# Substitutions in a minibinder against a DUF2867 domain-containing protein

The target was a DUF2867 domain-containing protein from Nitrogeniibacter aestuarii.

Target sequence: MKHASRTGASPGMDDVGCDAAPDYIDEFSTVLERDDVEEWEMVAALFHSAPGWFDVLARLRDRIVRLFGLKTASNNPRVIPPPYLPGMRMGFFRVIHVVPGEALLGDEDTHLDFRTALRLKRDGGRTCLTVSTAVHTRNRFGRIYLALVRPVHRLVVPIMLKGMARILTTRSLPANFYSRART

Starting binder sequence: SLEEYEKNNSFDKVERFMRMSFAFYKENPDEIKEDIEVMKFFLKLFLERAKKQGKSTEFIEEYLKFLDELEKQ

This is the structural model for those sequences.
Amino acid sequence: MKHASRTGASPGMDDVGCDAAPDYIDEFSTVLERDDVEEWEMVAALFHSAPGWFDVLARLRDRIVRLFGLKTASNNPRVIPPPYLPGMRMGFFRVIHVVPGEALLGDEDTHLDFRTALRLKRDGGRTCLTVSTAVHTRNRFGRIYLALVRPVHRLVVPIMLKGMARILTTRSLPANFYSRART
Amino acid sequence: SLEEYEKNNSFDKVERFMRMSFAFYKENPDEIKEDIEVMKFFLKLFLERAKKQGKSTEFIEEYLKFLDELEKQ
């Protein structure tokens, strides 16, 4: 069920915004026994599946920068209920788009650009949920950060995806998220 | 001295991630091949920081040796 790709040819990752293949790419998929998962549910489930994971990534980046005496940006890891509109921020992610079948998140800074695509494909009462990540580094600090994070990312993302699947199958997001999605 | 405390705390946390990455790349050497020079650059800066802060350098030197050997392949 799980698989990773390190090639630059993964679908949905071509929109990282550069001519060259990304410096890092992976993709993991799982199947849900639901056929009515909505795109906002994927986004919310991502942030609820491993609440400390994104904080760990941000803290690692900040610690590398601080170790060498550079300034860090402040970061608010607030998880916001739907709707999820382009330009909205949650932690270090920005919503780029939420369209039928796909939510694209990411950001850019002076060190690297990254994208995380959440995709769903409905088939026969089930849904295939895919999480894809692409990173393009801009400088040596970005490459250092990527080399440190790559092993953790490859180990944690499958765990996070299983957590997302559990949340989506059991519909266990906070109740106000469901009510906000209906209004 | 507050600044020094924060730099020591940052060193220990970065070292923890470095140890995880070393363990991973020892088992997955192809994953670091395109970034050997960048990682060696960072490790050399990290080594100088360790000496300045009185931290052990053995882990950092082991990691550098591993990358040197991998580069020869």

All structures and binding effects here are model predictions, and experiments might show something different.

## S21→K/R49→A

In the starting binder, the first template, S21 grazed target A147, L148 and P151, while R49 lay against target L67 and hydrogen-bonded to its backbone. Computed binding went down sharply, and the mutant had no reliable bound structure. Lysine may have been too long and charged for that nonpolar patch, or alanine too short to reach L67.

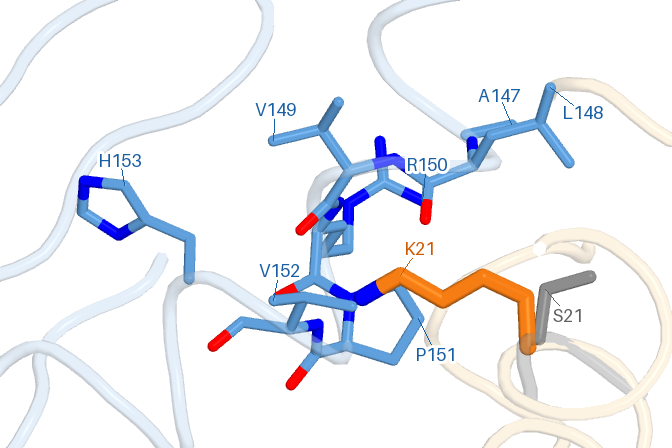
S21→K overlaid on the template's pose near target A147, L148 and P151, with the old side chain gray, the new one orange and target residues blue. Only one of the repeated predictions is pictured each time, with dashes for its possible hydrogen bonds; the discussion ignores those that don't recur across predictions.

## E31→D/E34→T/D35→H

Binder E31 formed salt bridges with target R6 and R154, and D35 with target R143 and R150. The backbones of E31 and E34 hydrogen-bonded to R150 and R143, respectively. The mutant ranked far lower and could not be placed with confidence. Shortening one acid and removing the others probably weakened the match to this arginine-rich surface.

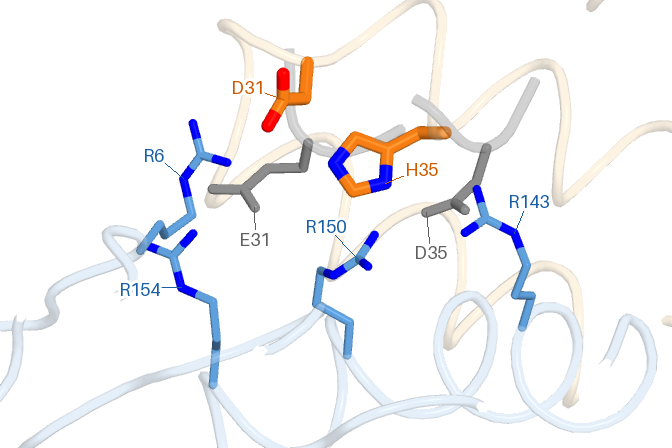
E31→D and D35→H overlaid on the template's pose, with target R6, R143, R150 and R154.

## E37→I/R49→E

Binder E37 only brushed target R140, and R49 rested on target L67. These substitutions were predicted to impair binding severely. The binding mode was uncertain, but the loss of an acid near arginine and the arrival of one beside leucine were both plausible costs.

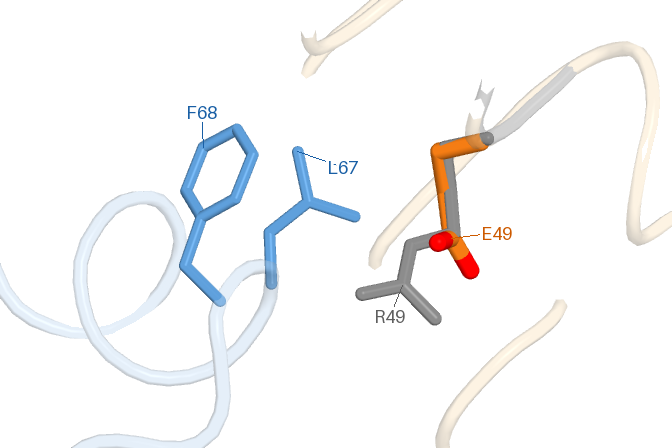
R49→E overlaid on the template's pose, beside target L67 and F68.

## V14→I/F17→M/D35→L

Binder V14 touched target R63, I64 and L67, F17 sat against target V56, L60 and V152, and D35 paired with target R143 and R150. Predicted affinity was much lower, and no dependable complex emerged. Leucine cannot form salt bridges and methionine lacks a broad ring, so either could have been responsible, although no substitution was isolated.

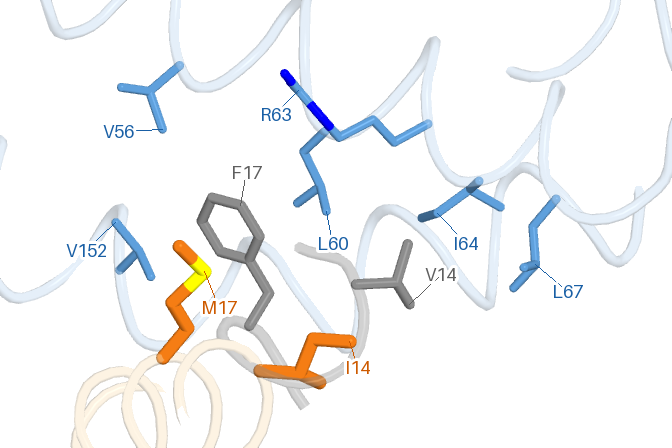
V14→I and F17→M overlaid on the template's pose, with target V56, L60, R63, I64, L67 and V152.

## E31→D/E37→R

Binder E31 reached target R6 and R154, while E37 lay at the edge of target R140. Computed binding fell steeply, leaving the mutant's position unresolved. Aspartate may have been too short for the glutamate's salt bridges, and the new arginine may have been repelled by the target's own.

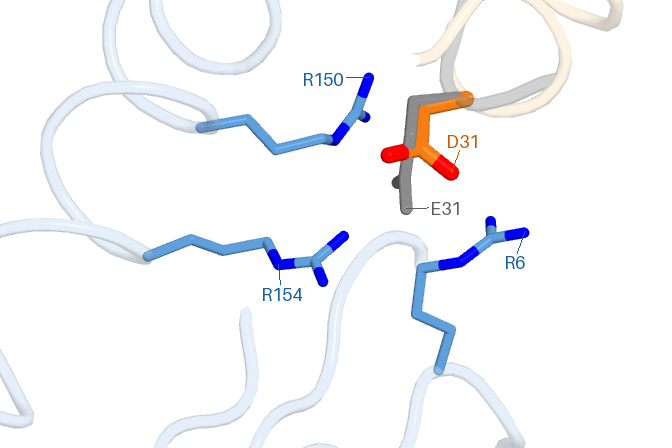
E31→D overlaid on the template's pose, near target R6, R150 and R154.

## S10→Q/S21→M

Both binder serines made only light contact, S10 with target R63 and S21 with target A147, L148 and P151. The mutant ranked far below the template and had no trustworthy pose. A long side chain at position 21 had now accompanied a large drop whether charged or nonpolar, suggesting limited room, though glutamine could also have contributed.

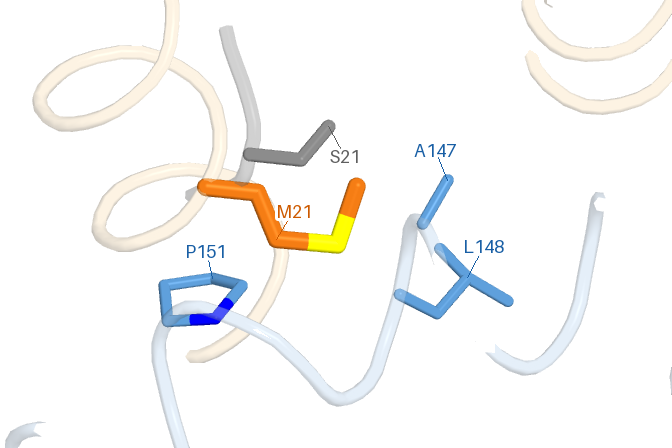
S21→M beside target A147, L148 and P151.

## E37→A/M39→L

Binder E37 skimmed target R140, and M39 lay across target A147 and L148. Predicted affinity was lower, again without a well-defined complex. Branched leucine may have fitted less well than flexible methionine, or the acid at position 37 may have mattered more than its slight contact implied.

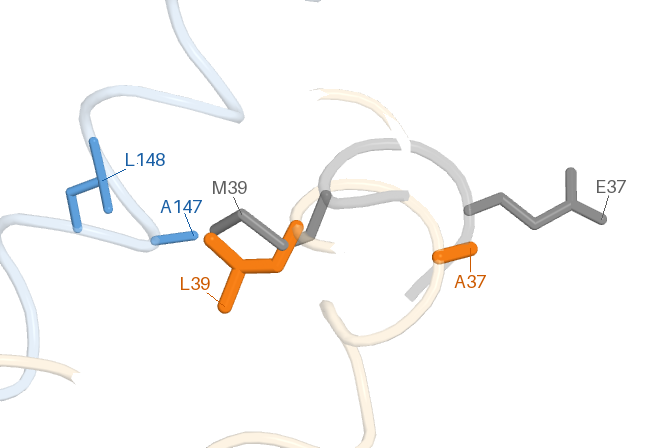
E37→A and M39→L, with target A147 and L148.

## V14→I/F41→E

Binder V14 contacted target R63, I64 and L67, and the ring of F41 leaned on target R140. Computed binding went up greatly, and the mutant became the template.

E41 stayed against R140 and added a salt bridge, whereas I14 touched only R63. Elsewhere, binder F42 gained contact with L67, and R49 lost its hydrogen bond to that residue's backbone. The new charge pair was the likeliest reason for the gain, but the isoleucine's share could not be separated.

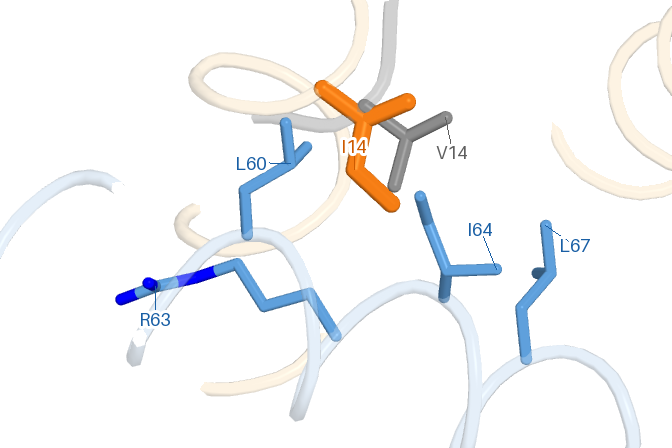
V14→I among target L60, R63, I64 and L67.

## F17→M/F42→W

Binder F17 covered target V56, L60 and V152, while F42 nestled among target I64, L67, F68, I144 and L148. The pair was predicted to impair binding greatly. M17 retained only L60, and W42 touched the same residues as before. Lost hydrophobic packing at position 17 was the more evident explanation, although tryptophan might also have crowded its site.

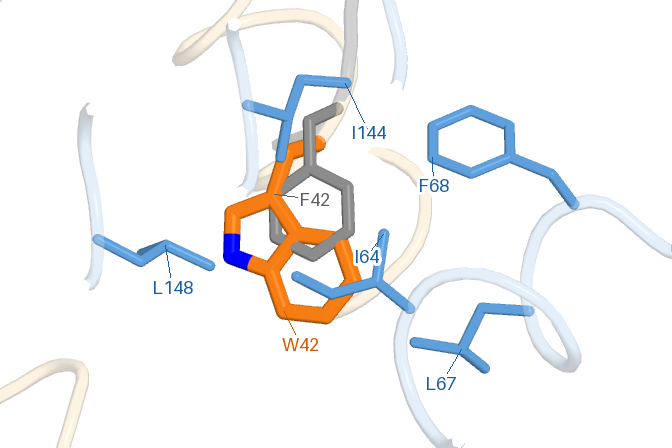
F42→W among target I64, L67, F68, I144 and L148.

## M20→F/E37→D

Binder M20 touched target V152, and E37 had no persistent partner in this template. The mutant ranked higher, and both substitutions were carried forward. F20 spread over target P151, V152 and L155, while D37 formed a salt bridge with target R143. The ring probably covered more nonpolar surface and the shorter acid seemed better placed, so either or both could have helped.

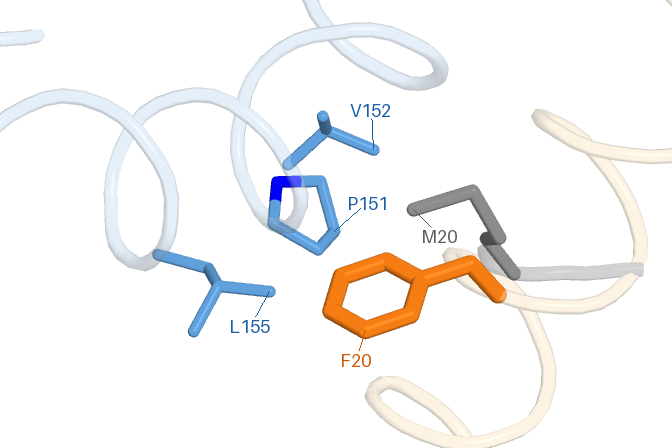
M20→F against target P151, V152 and L155.

## S21→A/E34→D

Binder S21 now rested on target L148 and P151 and hydrogen-bonded to the L148 backbone. E34 bonded to target R143 through its own backbone. Computed binding was essentially unchanged, and the template was kept.

A21 lost the hydrogen bond and made only glancing contacts, while D34 preserved the backbone interaction. Small size therefore seemed more important than the hydroxyl at position 21.

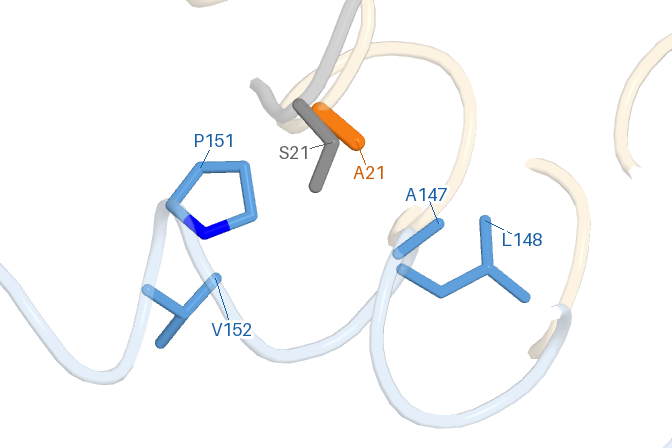
S21→A near target A147, L148, P151 and V152.

## S10→D/K33→R

Binder S10 touched and hydrogen-bonded to target R63, while K33 had no lasting target contact. The mutant ranked about level with the template and was not adopted.

D10 formed salt bridges with target R63 and R66, and R33 remained unengaged. Binder I14 gained target I64, but F42 lost target L67. Exposed salt bridges compete with water, which may explain why the new ones brought no net benefit.

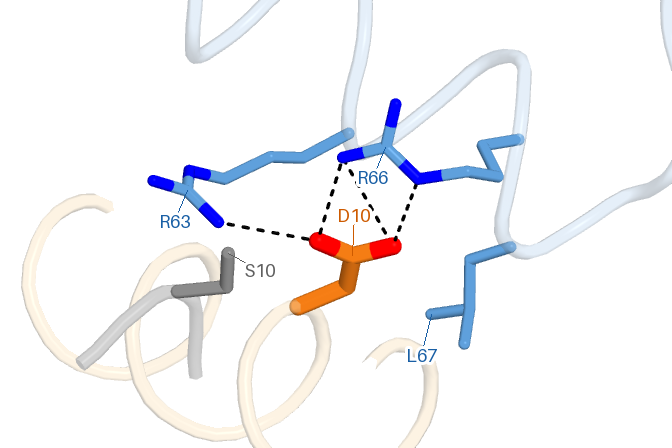
S10→D near target R63, R66 and L67.

## E31→Y/D35→S

Binder E31 paired with target R154 and made a backbone hydrogen bond to target R150, while D35 bridged target R143 and R150. Predicted affinity was far lower.

Y31 kept the backbone bond, lay against R150 and R154, and hydrogen-bonded to R154. S35 made only faint contact with R143, A147 and R150 of the target. The tyrosine's neutral contacts apparently could not make up for the lost salt bridges.

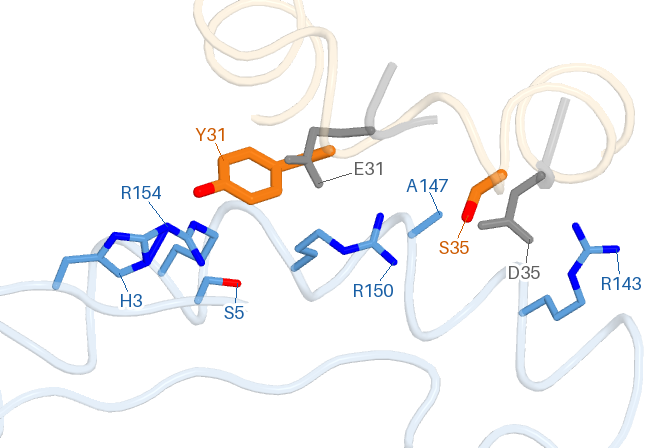
E31→Y and D35→S, with target R143, A147, R150 and R154.

## E6→Q/F24→Y/E34→D

Binder E6 had no stable target contact, F24 lay on target P151, and the E34 backbone bonded to target R143. Computed binding stayed about the same, so the template remained. Q6 found no partner, Y24 still covered P151, and D34 kept the bond. These conservative substitutions seemed to preserve the ring and backbone that made the contacts.

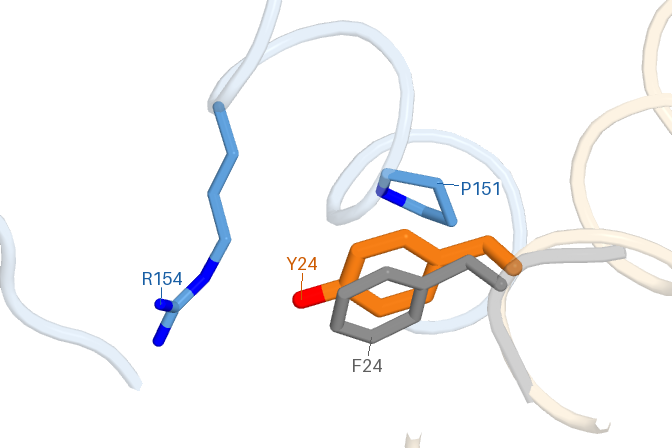
F24→Y beside target P151 and R154.

## M18→I/Y25→D

Binder M18 only grazed target L148. Y25 packed against target A147 and P151 and hydrogen-bonded to the A147 backbone and to target R150. The mutant ranked much lower.

I18 made a similarly slight contact, but D25 lost the hydrogen bonds and scarcely reached P151. Removing the tyrosine was the probable cause, and it suggested that an acid was not useful merely because an arginine was nearby.

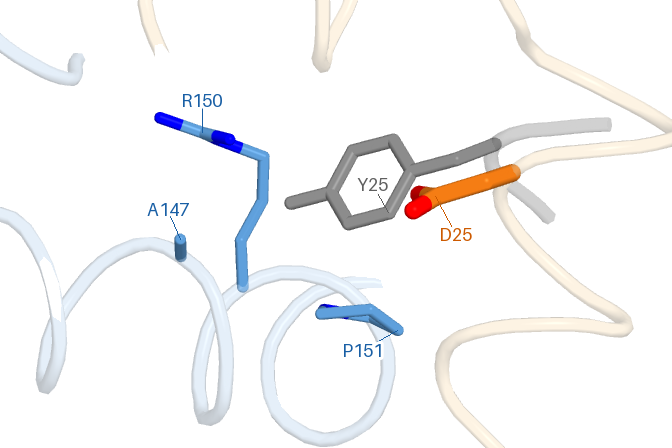
Y25→D near target A147, R150 and P151.

## K13→E/I32→Y

Binder K13 lay against target R63, close to the like charges of both R63 and R59. I32 brushed target A147. Computed binding went down markedly.

E13 formed a salt bridge with R63, and Y32 remained a marginal contact. Elsewhere, binder I14 gained target I64, D35 gained A147, and R49 recovered its bond to the target L67 backbone. However, binder F20 lost target P151, Y25 lost its hydrogen bond to target R150, and D35 lost its salt bridge to target R143. This rearrangement may have outweighed the new charge pair, but the contacts did not show which substitution caused it.

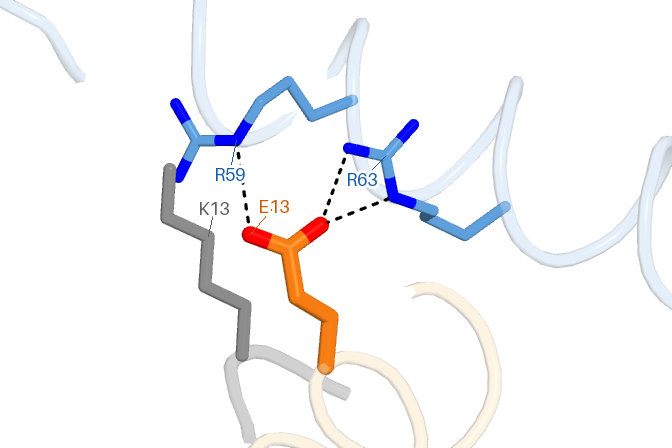
K13→E beside target R59 and R63.

## S10→D/K13→F/R49→H

Binder S10 hydrogen-bonded to target R63, K13 sat near the positive charges of target R59 and R63, and R49 touched target L67. The combination was predicted to improve binding and became the template.

D10 paired with target R63 and R66, F13 packed against target R59, L60 and R63, and H49 kept the L67 contact. Phenylalanine plausibly relieved repulsion while covering the leucine and the nonpolar stems of the arginines. S10→D had brought no gain alongside K33→R, which pointed toward the other substitutions without isolating either.

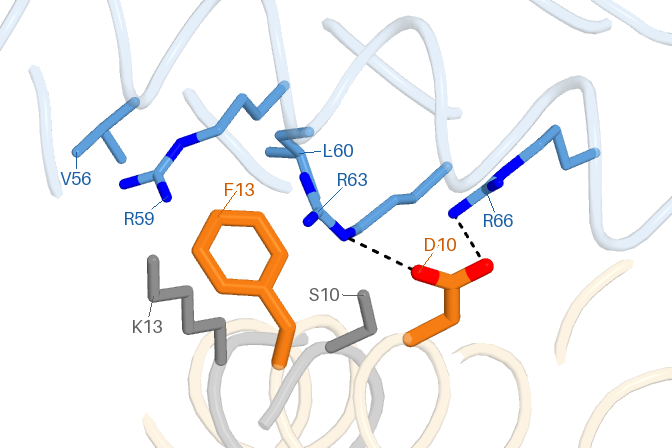
S10→D and K13→F, with target V56, R59, L60, R63 and R66.

## The combined design

The best design carried S10→D/K13→F/V14→I/M20→F/E37→D/F41→E/R49→H. It ranked far higher than the starting binder, and its interface was predicted with confidence.

Final binder sequence: SLEEYEKNNDFDFIERFMRFSFAFYKENPDEIKEDIDVMKEFLKLFLEHAKKQGKSTEFIEEYLKFLDELEKQ

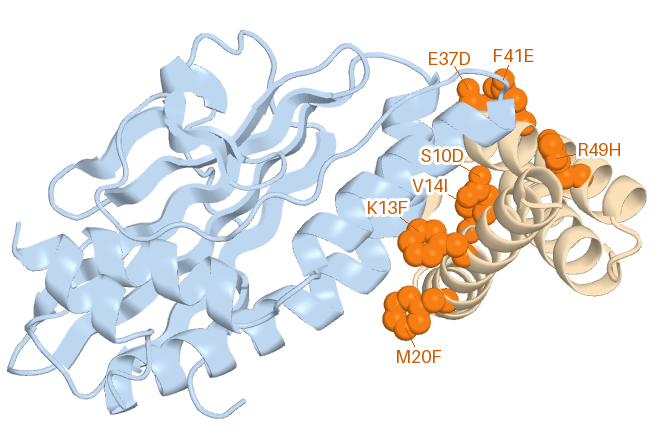
The whole final complex, with the target pale blue, the binder pale orange and side chains that differ from the start shown as orange spheres.

## What the predictions favored

The predictions favored a hydrophobic, largely aromatic binder face over the target's nonpolar helical surface. Binder F13 and F17 covered the region around target L60, and F20, F24 and Y25 covered that around target P151, with Y25 adding hydrogen bonds. I14, V38, M39, F42, L45, F46 and H49 completed the packing across target I64, L67, F68, I144 and L148.

Around this core, the target's arginines were best matched by well-placed binder acids: E31 for R154, D35 for R143 and R150, D37 for R143, and E41 for R140. D10 paired with target R63 and R66, though its benefit was unproven. Binder position 21 suited a small residue, while tyrosine at 24 and aspartate at 34 were tolerated.

Mutants ranked lower when they removed the acid at 35 or 37, altered E31, gave up the ring at 17 or 25, or placed a long side chain at 21. An extra salt bridge was no guarantee of higher predicted affinity, as the mutant carrying E13 showed. Because every mutant combined substitutions, these preferences remained inferences about individual positions.